Researcher: This site on a putative sigma factor from Clostridium mixes greasy and aromatic side chains with glutamates and lysines. How does a small helical binder cover the former while accommodating the charges?

The target is: MNYYKKTENLLNDYIKIKSEIDNLQIEIEDIKLEYKGVGAMSYEEKSTPTNAFNSNVENEIINKEKLLEKLNYKLNKKIRLIKKIDNAINVLNDTEKKVIKMKCFEGLQYKQIGQVLNIDHNYACEVKRKAINKIIDLVFIKEKL

The starting 63-residue minibinder is: SRVEIVKMKLEIVRMLKRRAIEAGGPEAEKALVFLNSREAELLQELADAEAEEAREQRRSHHN

In silico complex, binder last:
């Protein structure tokens, strides 16, 4: 119903979503480093008595693989969302792109945007509204068919 | 990517197989039965994922 508001909220969250992608990639990399660089000594000292192999490996693998799947799923969803936003923005003219980036991504006030672009701040607000209306159908293609 | 995540799961299994082989004994042998089975499953998943990527490349070049 309120696709304008959904689109506006999504654009306002753009930088946050990109940061979440970066943090998810760090989490996945931390798991990789845990297993790539681990020598038998370090691992055994933390989890098992000396010279004993613990049969807990089955649970460890199950839990680690589930965590990887969960992180990868979240990561891919967010990457796809950013790609949809970027593609939608590409259909905007230069002024519309600048207003969206300054207002929604960078959080500037319309007065600041008007000063930078040498336009009236009320016009900058109208440009943002028109830009969002242009990209609703591109961001929510599935829901609008 | 799907290929990358399956490769990472394989790294985990193979590292744990190495540890079990080095340690030896009945618990290690029991773990190796599971680890060998899991590795076989992941190798099949890798082949499937690589085939899926190949299909996606052909589709994007077709248009």
């Amino acid at each position: 119903m309120n696709y304008y508001k959904k689109t506006e909220n999504l654009l306002n969250d753009y930088i946050k979503i990109k940061s979440e992608i970066d943090n998810l990639q760090i989490e996945i990399e931390d798991i990789k480093l845990e297993y790539k660089g681990v020598g038998a000594m370090s691992y055994e000292e933390k989890s098992t008595p000396t010279n004993a192999f613990n049969s807990n490996v089955e649970n460890e693998i199950i839990n680690k693989e589930k965590l990887l799947e969960k992180l990868n799923y979240k990561l891919n969803k967010k990457i796809r969302l950013i790609k949809k936003i970027d593609n939608a923005i590409n259909v905007l003219n230069d002024t519309e792109k600048k207003v969206i980036k300054m207002k929604c991504f960078e959080g500037l006030q319309y007065k600041q945007i008007g000063q930078v672009l040498n336009i009236d701040h009320n016009y900058a607000c109208e440009v943002k509204r028109k830009a969002i209306n242009k990209i609703i159908d591109l961001v929510f293609i599935k829901e609008k068919l | 990517s799907r290929v990358e995540i399956v490769k990472m799961k394989l790294e985990i299994v193979r590292m744990l197989k190495r540890r079990a082989i080095e340690a030896g004994g009945p618990e290690a042998e029991k773990a190796l039965v599971f680890l060998n089975s899991r590795e076989a499953e992941l190798l099949q998943e890798l082949a499937d994922a690589e085939a899926e990527e190949a299909r996606e490349q052909r589709r994007s070049h077709h248009n």

Modeller: We can compare each variant with the template, meaning the best design so far. All structures and binding outcomes here are computed, not measured.

Researcher: Binder Ile5, in the first helix, touches target Leu68 and Asn72. Can I order I5R without expecting to lose binding?

Modeller: No, predicted binding drops sharply. No reliable pose emerges, perhaps because a long, charged arginine suits the leucine surface poorly.

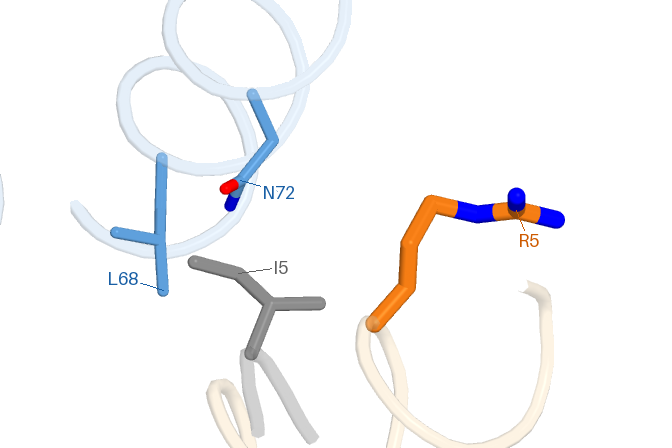
I5R beside target Leu68 and Asn72, with the old side chain gray, the new one orange and target residues blue. Dashes in these pictures mark polar contacts in a single prediction; the text counts only contacts that most of the models share.

Researcher: Binder Glu11 has no steady target contact. Is E11I predicted to hurt the interaction?

Modeller: No, it is predicted to help greatly, and this becomes the template. Ile11 lies against target Lys32, Tyr35 and Lys36, probably covering the ring and the lysines' hydrocarbon stems. Binder Leu16 also gains target Glu60, and binder Ala31 makes a backbone hydrogen bond to target Asn54.

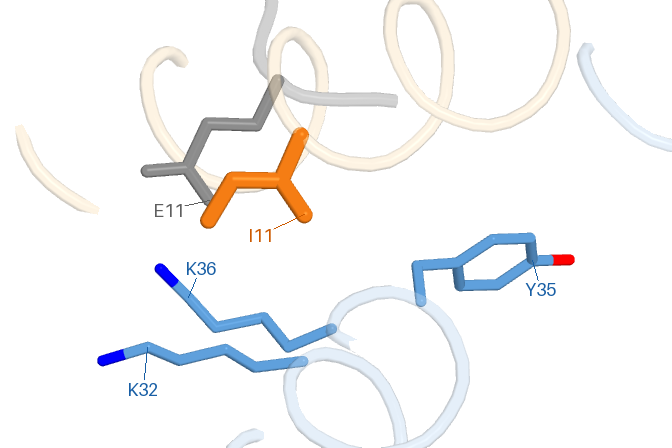
E11I with target Lys32, Tyr35 and Lys36.

Researcher: Binder Ile12 touches target Tyr35. Sort I12M by prediction: stronger, weaker or no change.

Modeller: No real change, so Ile12 stays. Methionine keeps Tyr35 and adds target Glu65, while binder Ile11 loses target Lys32, possibly an even trade.

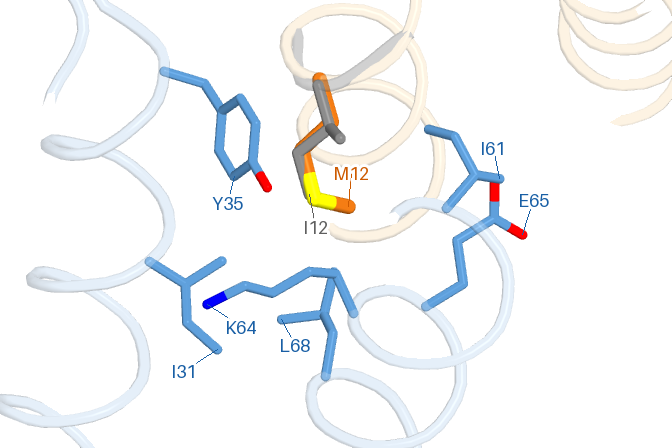
I12M amid target residues including Tyr35 and Glu65.

Researcher: Binder Ala20 rests on target Phe53. Is A20L predicted to strengthen or weaken binding?

Modeller: Predicted to weaken it. Leucine reaches target Phe53 and Val57, but binder Ala31 loses Phe53. The extra bulk may crowd the second helix away from that ring.

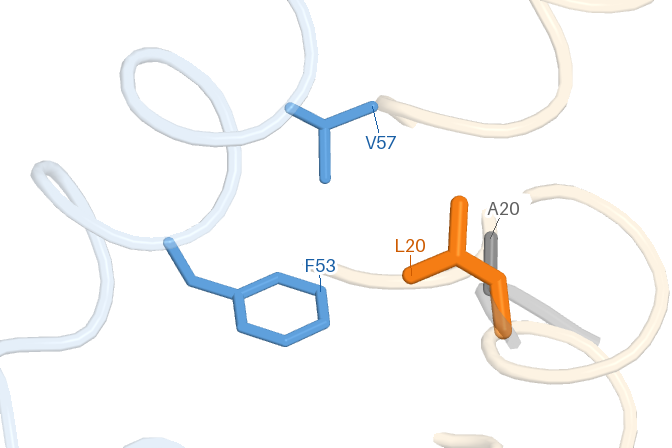
A20L with target Phe53 and Val57.

Researcher: Binder Lys9 lies against target Glu65 and Glu69, forming a salt bridge with the latter. Can I order K9G and expect binding to hold?

Modeller: No, predicted binding falls steeply, with no dependable pose. Glycine removes the charge and packing surface and tends to destabilize helices; any of these could contribute.

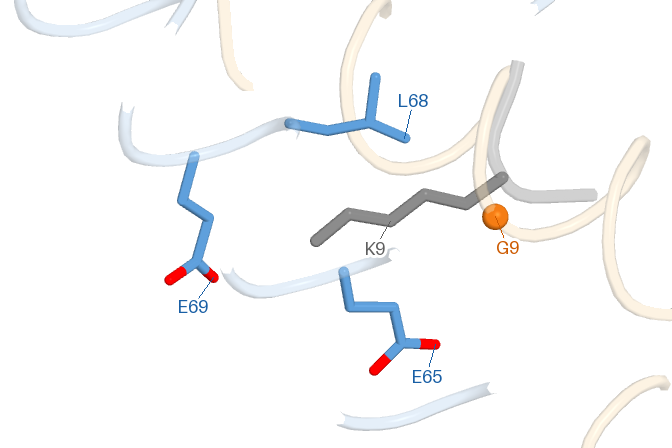
K9G with target Glu65, Leu68 and Glu69.

Researcher: Binder Arg38, in the second helix, forms a salt bridge with target Glu65. Is R38Y expected to hurt?

Modeller: Yes, badly. Tyrosine touches target Ile61 and Glu65 and hydrogen-bonds to the glutamate, apparently a poor replacement for charge pairing. Binder Lys9, Leu16 and Ala31 also lose contacts.

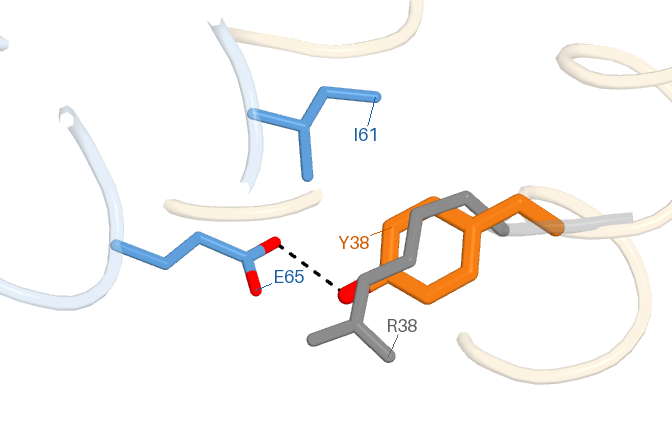
R38Y with target Ile61 and Glu65.

Researcher: In this template, binder Ile5 touches target Asn72. Which bin does I5S fall in?

Modeller: Predicted to be much weaker, with no trustworthy pose. Serine is probably too small and polar to replace isoleucine's packing.

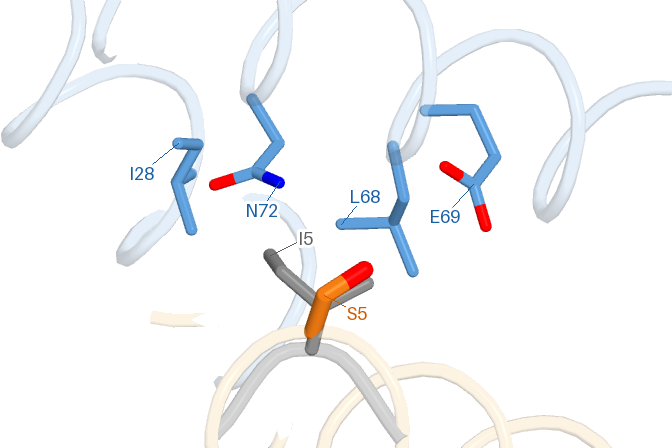
I5S laid onto the template's pose, near target Ile28, Leu68, Glu69 and Asn72.

Researcher: Take M15L, A31W, L35V and R38L together. Binder Met15 touches target Tyr35; Ala31 meets target Phe53, Asn54 and Val57; Leu35 covers target Val57 and Ile61; and Arg38 pairs with target Glu65. Does predicted binding strengthen or weaken?

Modeller: It is predicted to weaken greatly, and the binder cannot be placed reliably. Crowding by tryptophan and removal of the salt bridge are plausible causes, but the substitutions' effects cannot be separated.

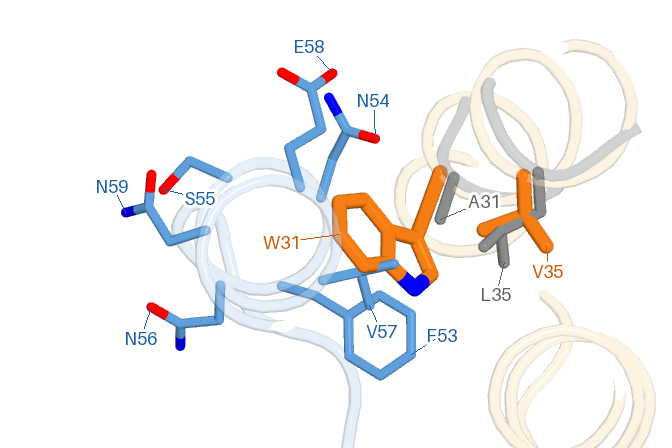
A31W and L35V laid onto the template's pose, near target Phe53, Asn54 and Val57.

Researcher: Consider K7Q, M8I, M15H and E27D. Binder Lys7 has no steady partner; Met8 touches target Ile28, Lys32 and Leu68; Met15 meets target Tyr35; and Glu27 meets target Thr50 and Asn51. Can I order this without expecting a loss?

Modeller: Yes, predicted binding improves, and all four enter the template. Gln7 has no steady partner either, and Ile8 keeps Lys32 and Leu68. His15 adds target Ala40 and Met41. Asp27 adds target Phe53 and Asn54, hydrogen-bonding to their backbone, which its shorter reach may suit. Binder Lys9, Leu16 and Arg19 gain target Leu68, Val57 and Phe53 respectively, though Leu16 loses Glu60. No substitution can take the credit alone.

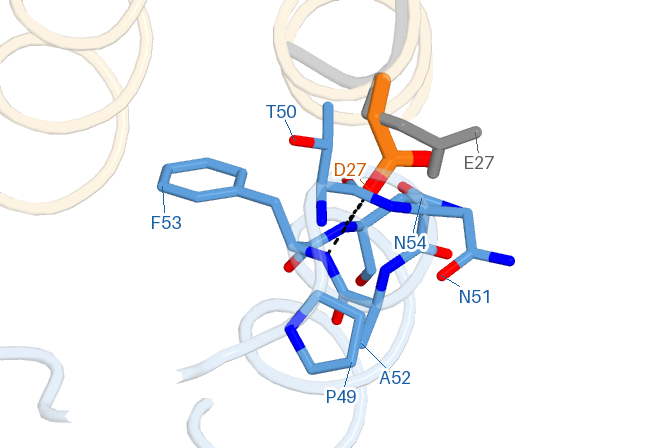
E27D with target residues including Thr50, Asn51, Phe53 and Asn54.

Researcher: Binder Ile8 and Asp27 sit as just described, Phe34 touches target Glu58 and Ile61, and Leu35 touches target Val57 and Ile61. Is combining I8V, D27F, F34Y and L35W predicted to hurt?

Modeller: Yes, severely, leaving no credible pose. Phenylalanine cannot make aspartate's hydrogen bonds, and the larger side chains may crowd the interface, though the blame cannot be apportioned.

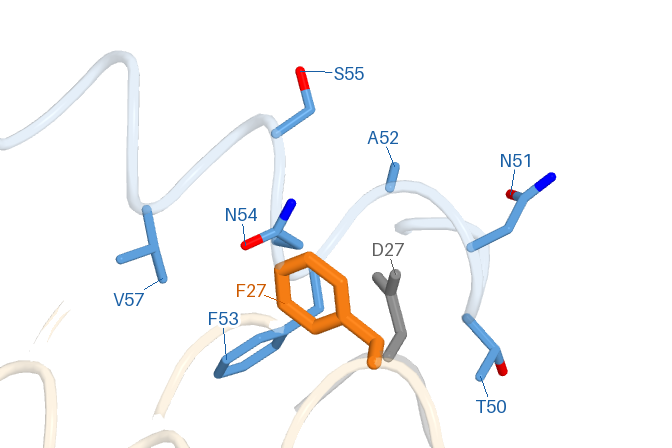
D27F laid onto the template's pose, near target Thr50, Asn51, Phe53 and Asn54.

Researcher: Binder Arg18 only grazes target Tyr35. Sort R18I by prediction: stronger, weaker or unchanged.

Modeller: About unchanged, so the template stands. Isoleucine finds no steady partner, suggesting a peripheral position, and binder His15 loses target Ala40 at little apparent cost.

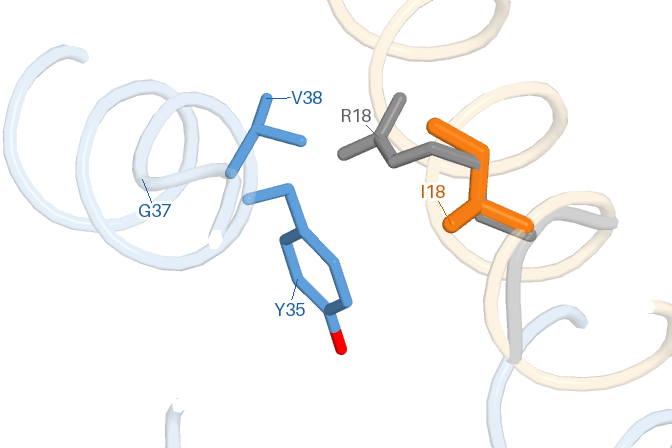
R18I with target Tyr35, Gly37 and Val38.

Researcher: Does replacing that same arginine with a ring, R18F, strengthen or weaken predicted binding?

Modeller: Neither; predicted binding stays about the same, and Arg18 remains. Phenylalanine also makes no lasting contact, and His15 again loses Ala40. This position seems to offer little to pack against.

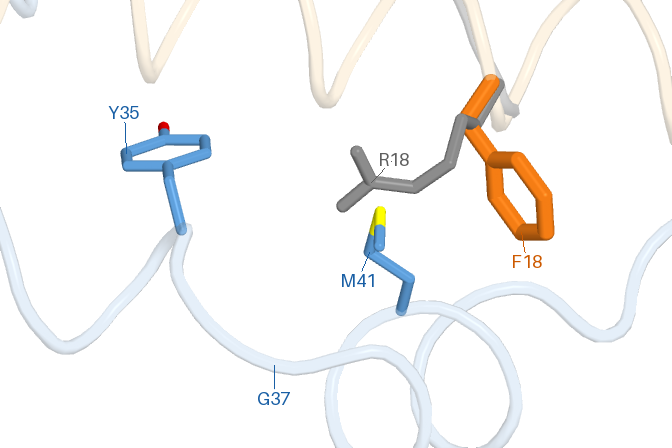
R18F with target Tyr35, Gly37 and Met41.

Researcher: Now I8L, I11M, K30N and L35W. Binder Ile8 touches target Lys32 and Leu68; Ile11 covers target Lys32, Tyr35 and Lys36; Lys30 meets target Asn54; and Leu35 meets target Val57 and Ile61. Can I order this and expect to keep binding?

Modeller: No, predicted binding drops sharply, and the pose changes. Leu8 now meets target Glu58 and Ile61, Met11 has no steady partner, Asn30 meets target Tyr73, and Trp35 meets target Glu65 and Glu69. Together they probably spoil the original fit.

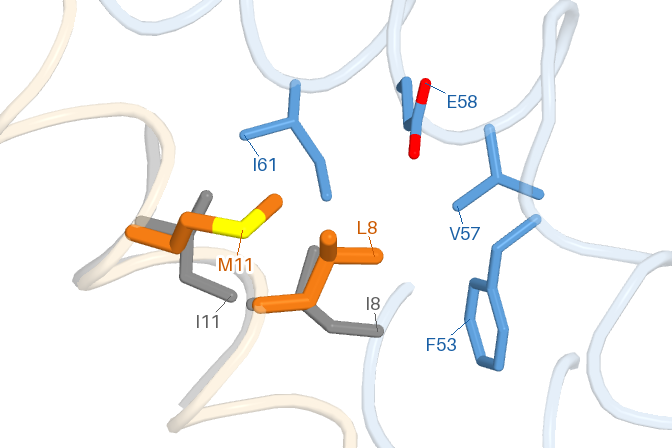
I8L and I11M, with the old binder laid onto the new pose, near target Phe53, Val57, Glu58 and Ile61.

Researcher: Binder Glu50 makes no steady target contact. Is E50K expected to hurt?

Modeller: No, the predicted interaction stays about the same, and the template is kept. Binder His15 loses target Ala40, but Lys50 seems too distant for its reversed charge to matter.

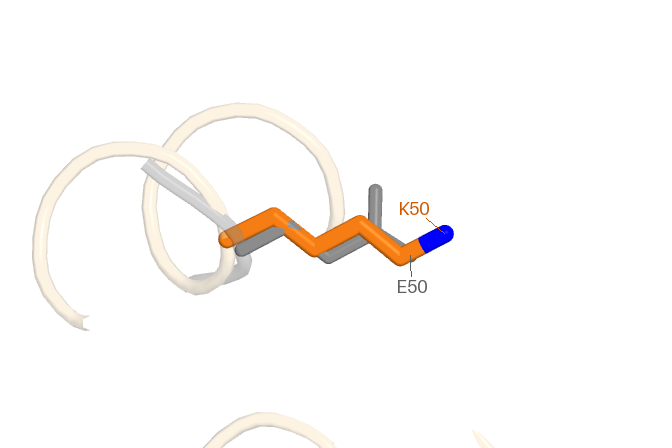
E50K, with no target residue close enough to draw.

Researcher: Back to binder Ile12, against target Tyr35. Which bin for I12W?

Modeller: Predicted to be far weaker. Tryptophan touches target Ile31, Tyr35, Lys64, Glu65 and Leu68, yet binder Ile11, His15 and Leu16 lose target Lys32, Ala40 and Val57 respectively. Where flexible methionine fits, a large rigid ring may wedge the surfaces apart.

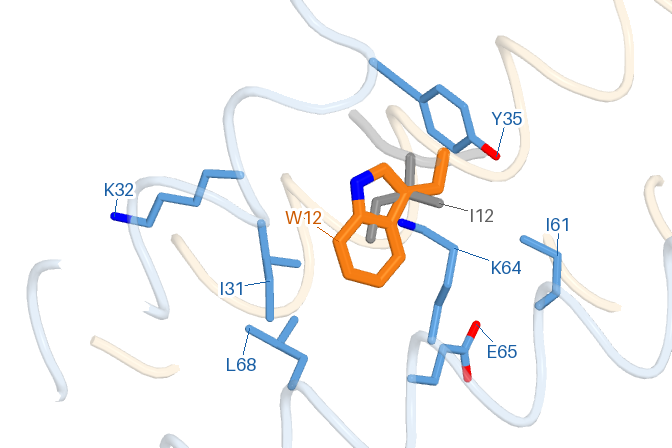
I12W amid target residues including Ile31, Tyr35, Lys64, Glu65 and Leu68.

Researcher: Binder Ile5 now touches target Ile28, Leu68 and Asn72. Is I5Q predicted to strengthen or weaken binding?

Modeller: Predicted to weaken it. Glutamine keeps Leu68 and Asn72 but misses Ile28, while binder His15 and Arg19 lose target Ala40 and Phe53. Alongside arginine and serine, this suggests the position needs hydrophobic packing.

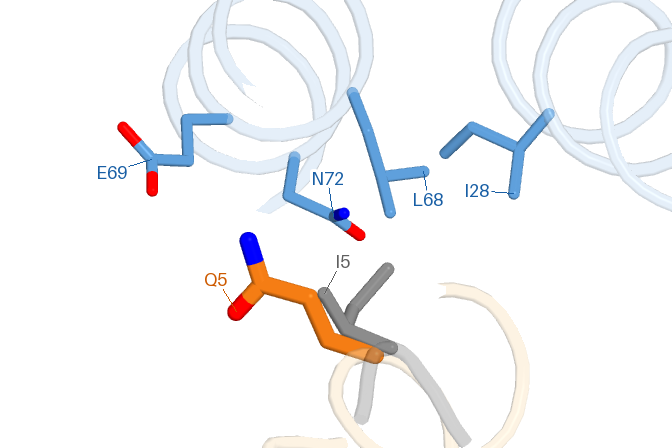
I5Q with target Ile28, Leu68, Glu69 and Asn72.

Researcher: Binder Leu16 rests on target Val57 and Ile61. Can I order L16I without expecting a loss?

Modeller: Yes, predicted binding holds steady, though Leu16 stays in the template. Isoleucine keeps both partners and adds target Tyr35 and Glu60. That gain may be offset by binder Asp27 losing target Thr50, Asn51 and its hydrogen bond to Phe53.

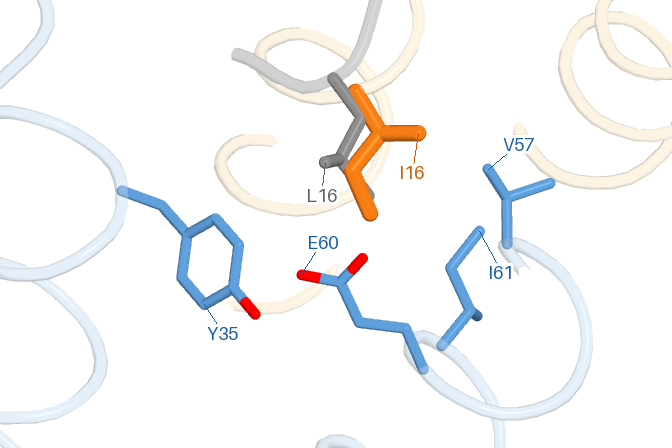
L16I with target Tyr35, Val57, Glu60 and Ile61.

Researcher: Which design ranks best overall?

Modeller: The one carrying K7Q, M8I, E11I, M15H and E27D. It is predicted to bind far better than the start, with a confidently modelled interface.

Its sequence is: SRVEIVQIKLIIVRHLKRRAIEAGGPDAEKALVFLNSREAELLQELADAEAEEAREQRRSHHN

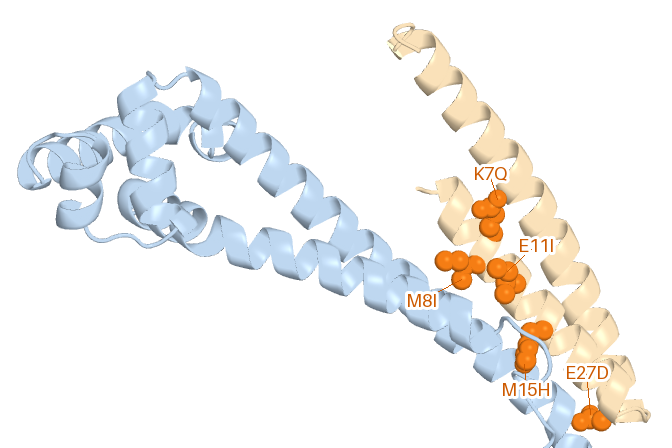
The whole final complex, with the target pale blue, the binder pale orange and side chains that differ from the start as orange spheres.

Researcher: What does this target want from a binder?

Modeller: The predictions favor medium-sized hydrophobic side chains at binder positions 5, 8, 11 and 12, covering the target around Ile28, Lys32, Tyr35 and Leu68, with Ile11 the clearest individual gain. They also favor binder Lys9 and Arg38 paired with target Glu69 and Glu65.

Further along, the best model has binder Leu16, Phe34 and Leu35 around target Ile61, and small alanines at binder positions 20, 23 and 31 against target Phe53. Binder His15 reaches a target loop and Asp27 hydrogen-bonds to target backbone, although their benefit appears only in a combined variant. Binder positions 18 and 50 tolerate the substitutions tried.

The predictions argue against polar residues at binder position 5, removing either of those salt bridges, tryptophan at 12 and extra bulk at 20. A larger side chain can touch more of the target while costing its neighbours their fit.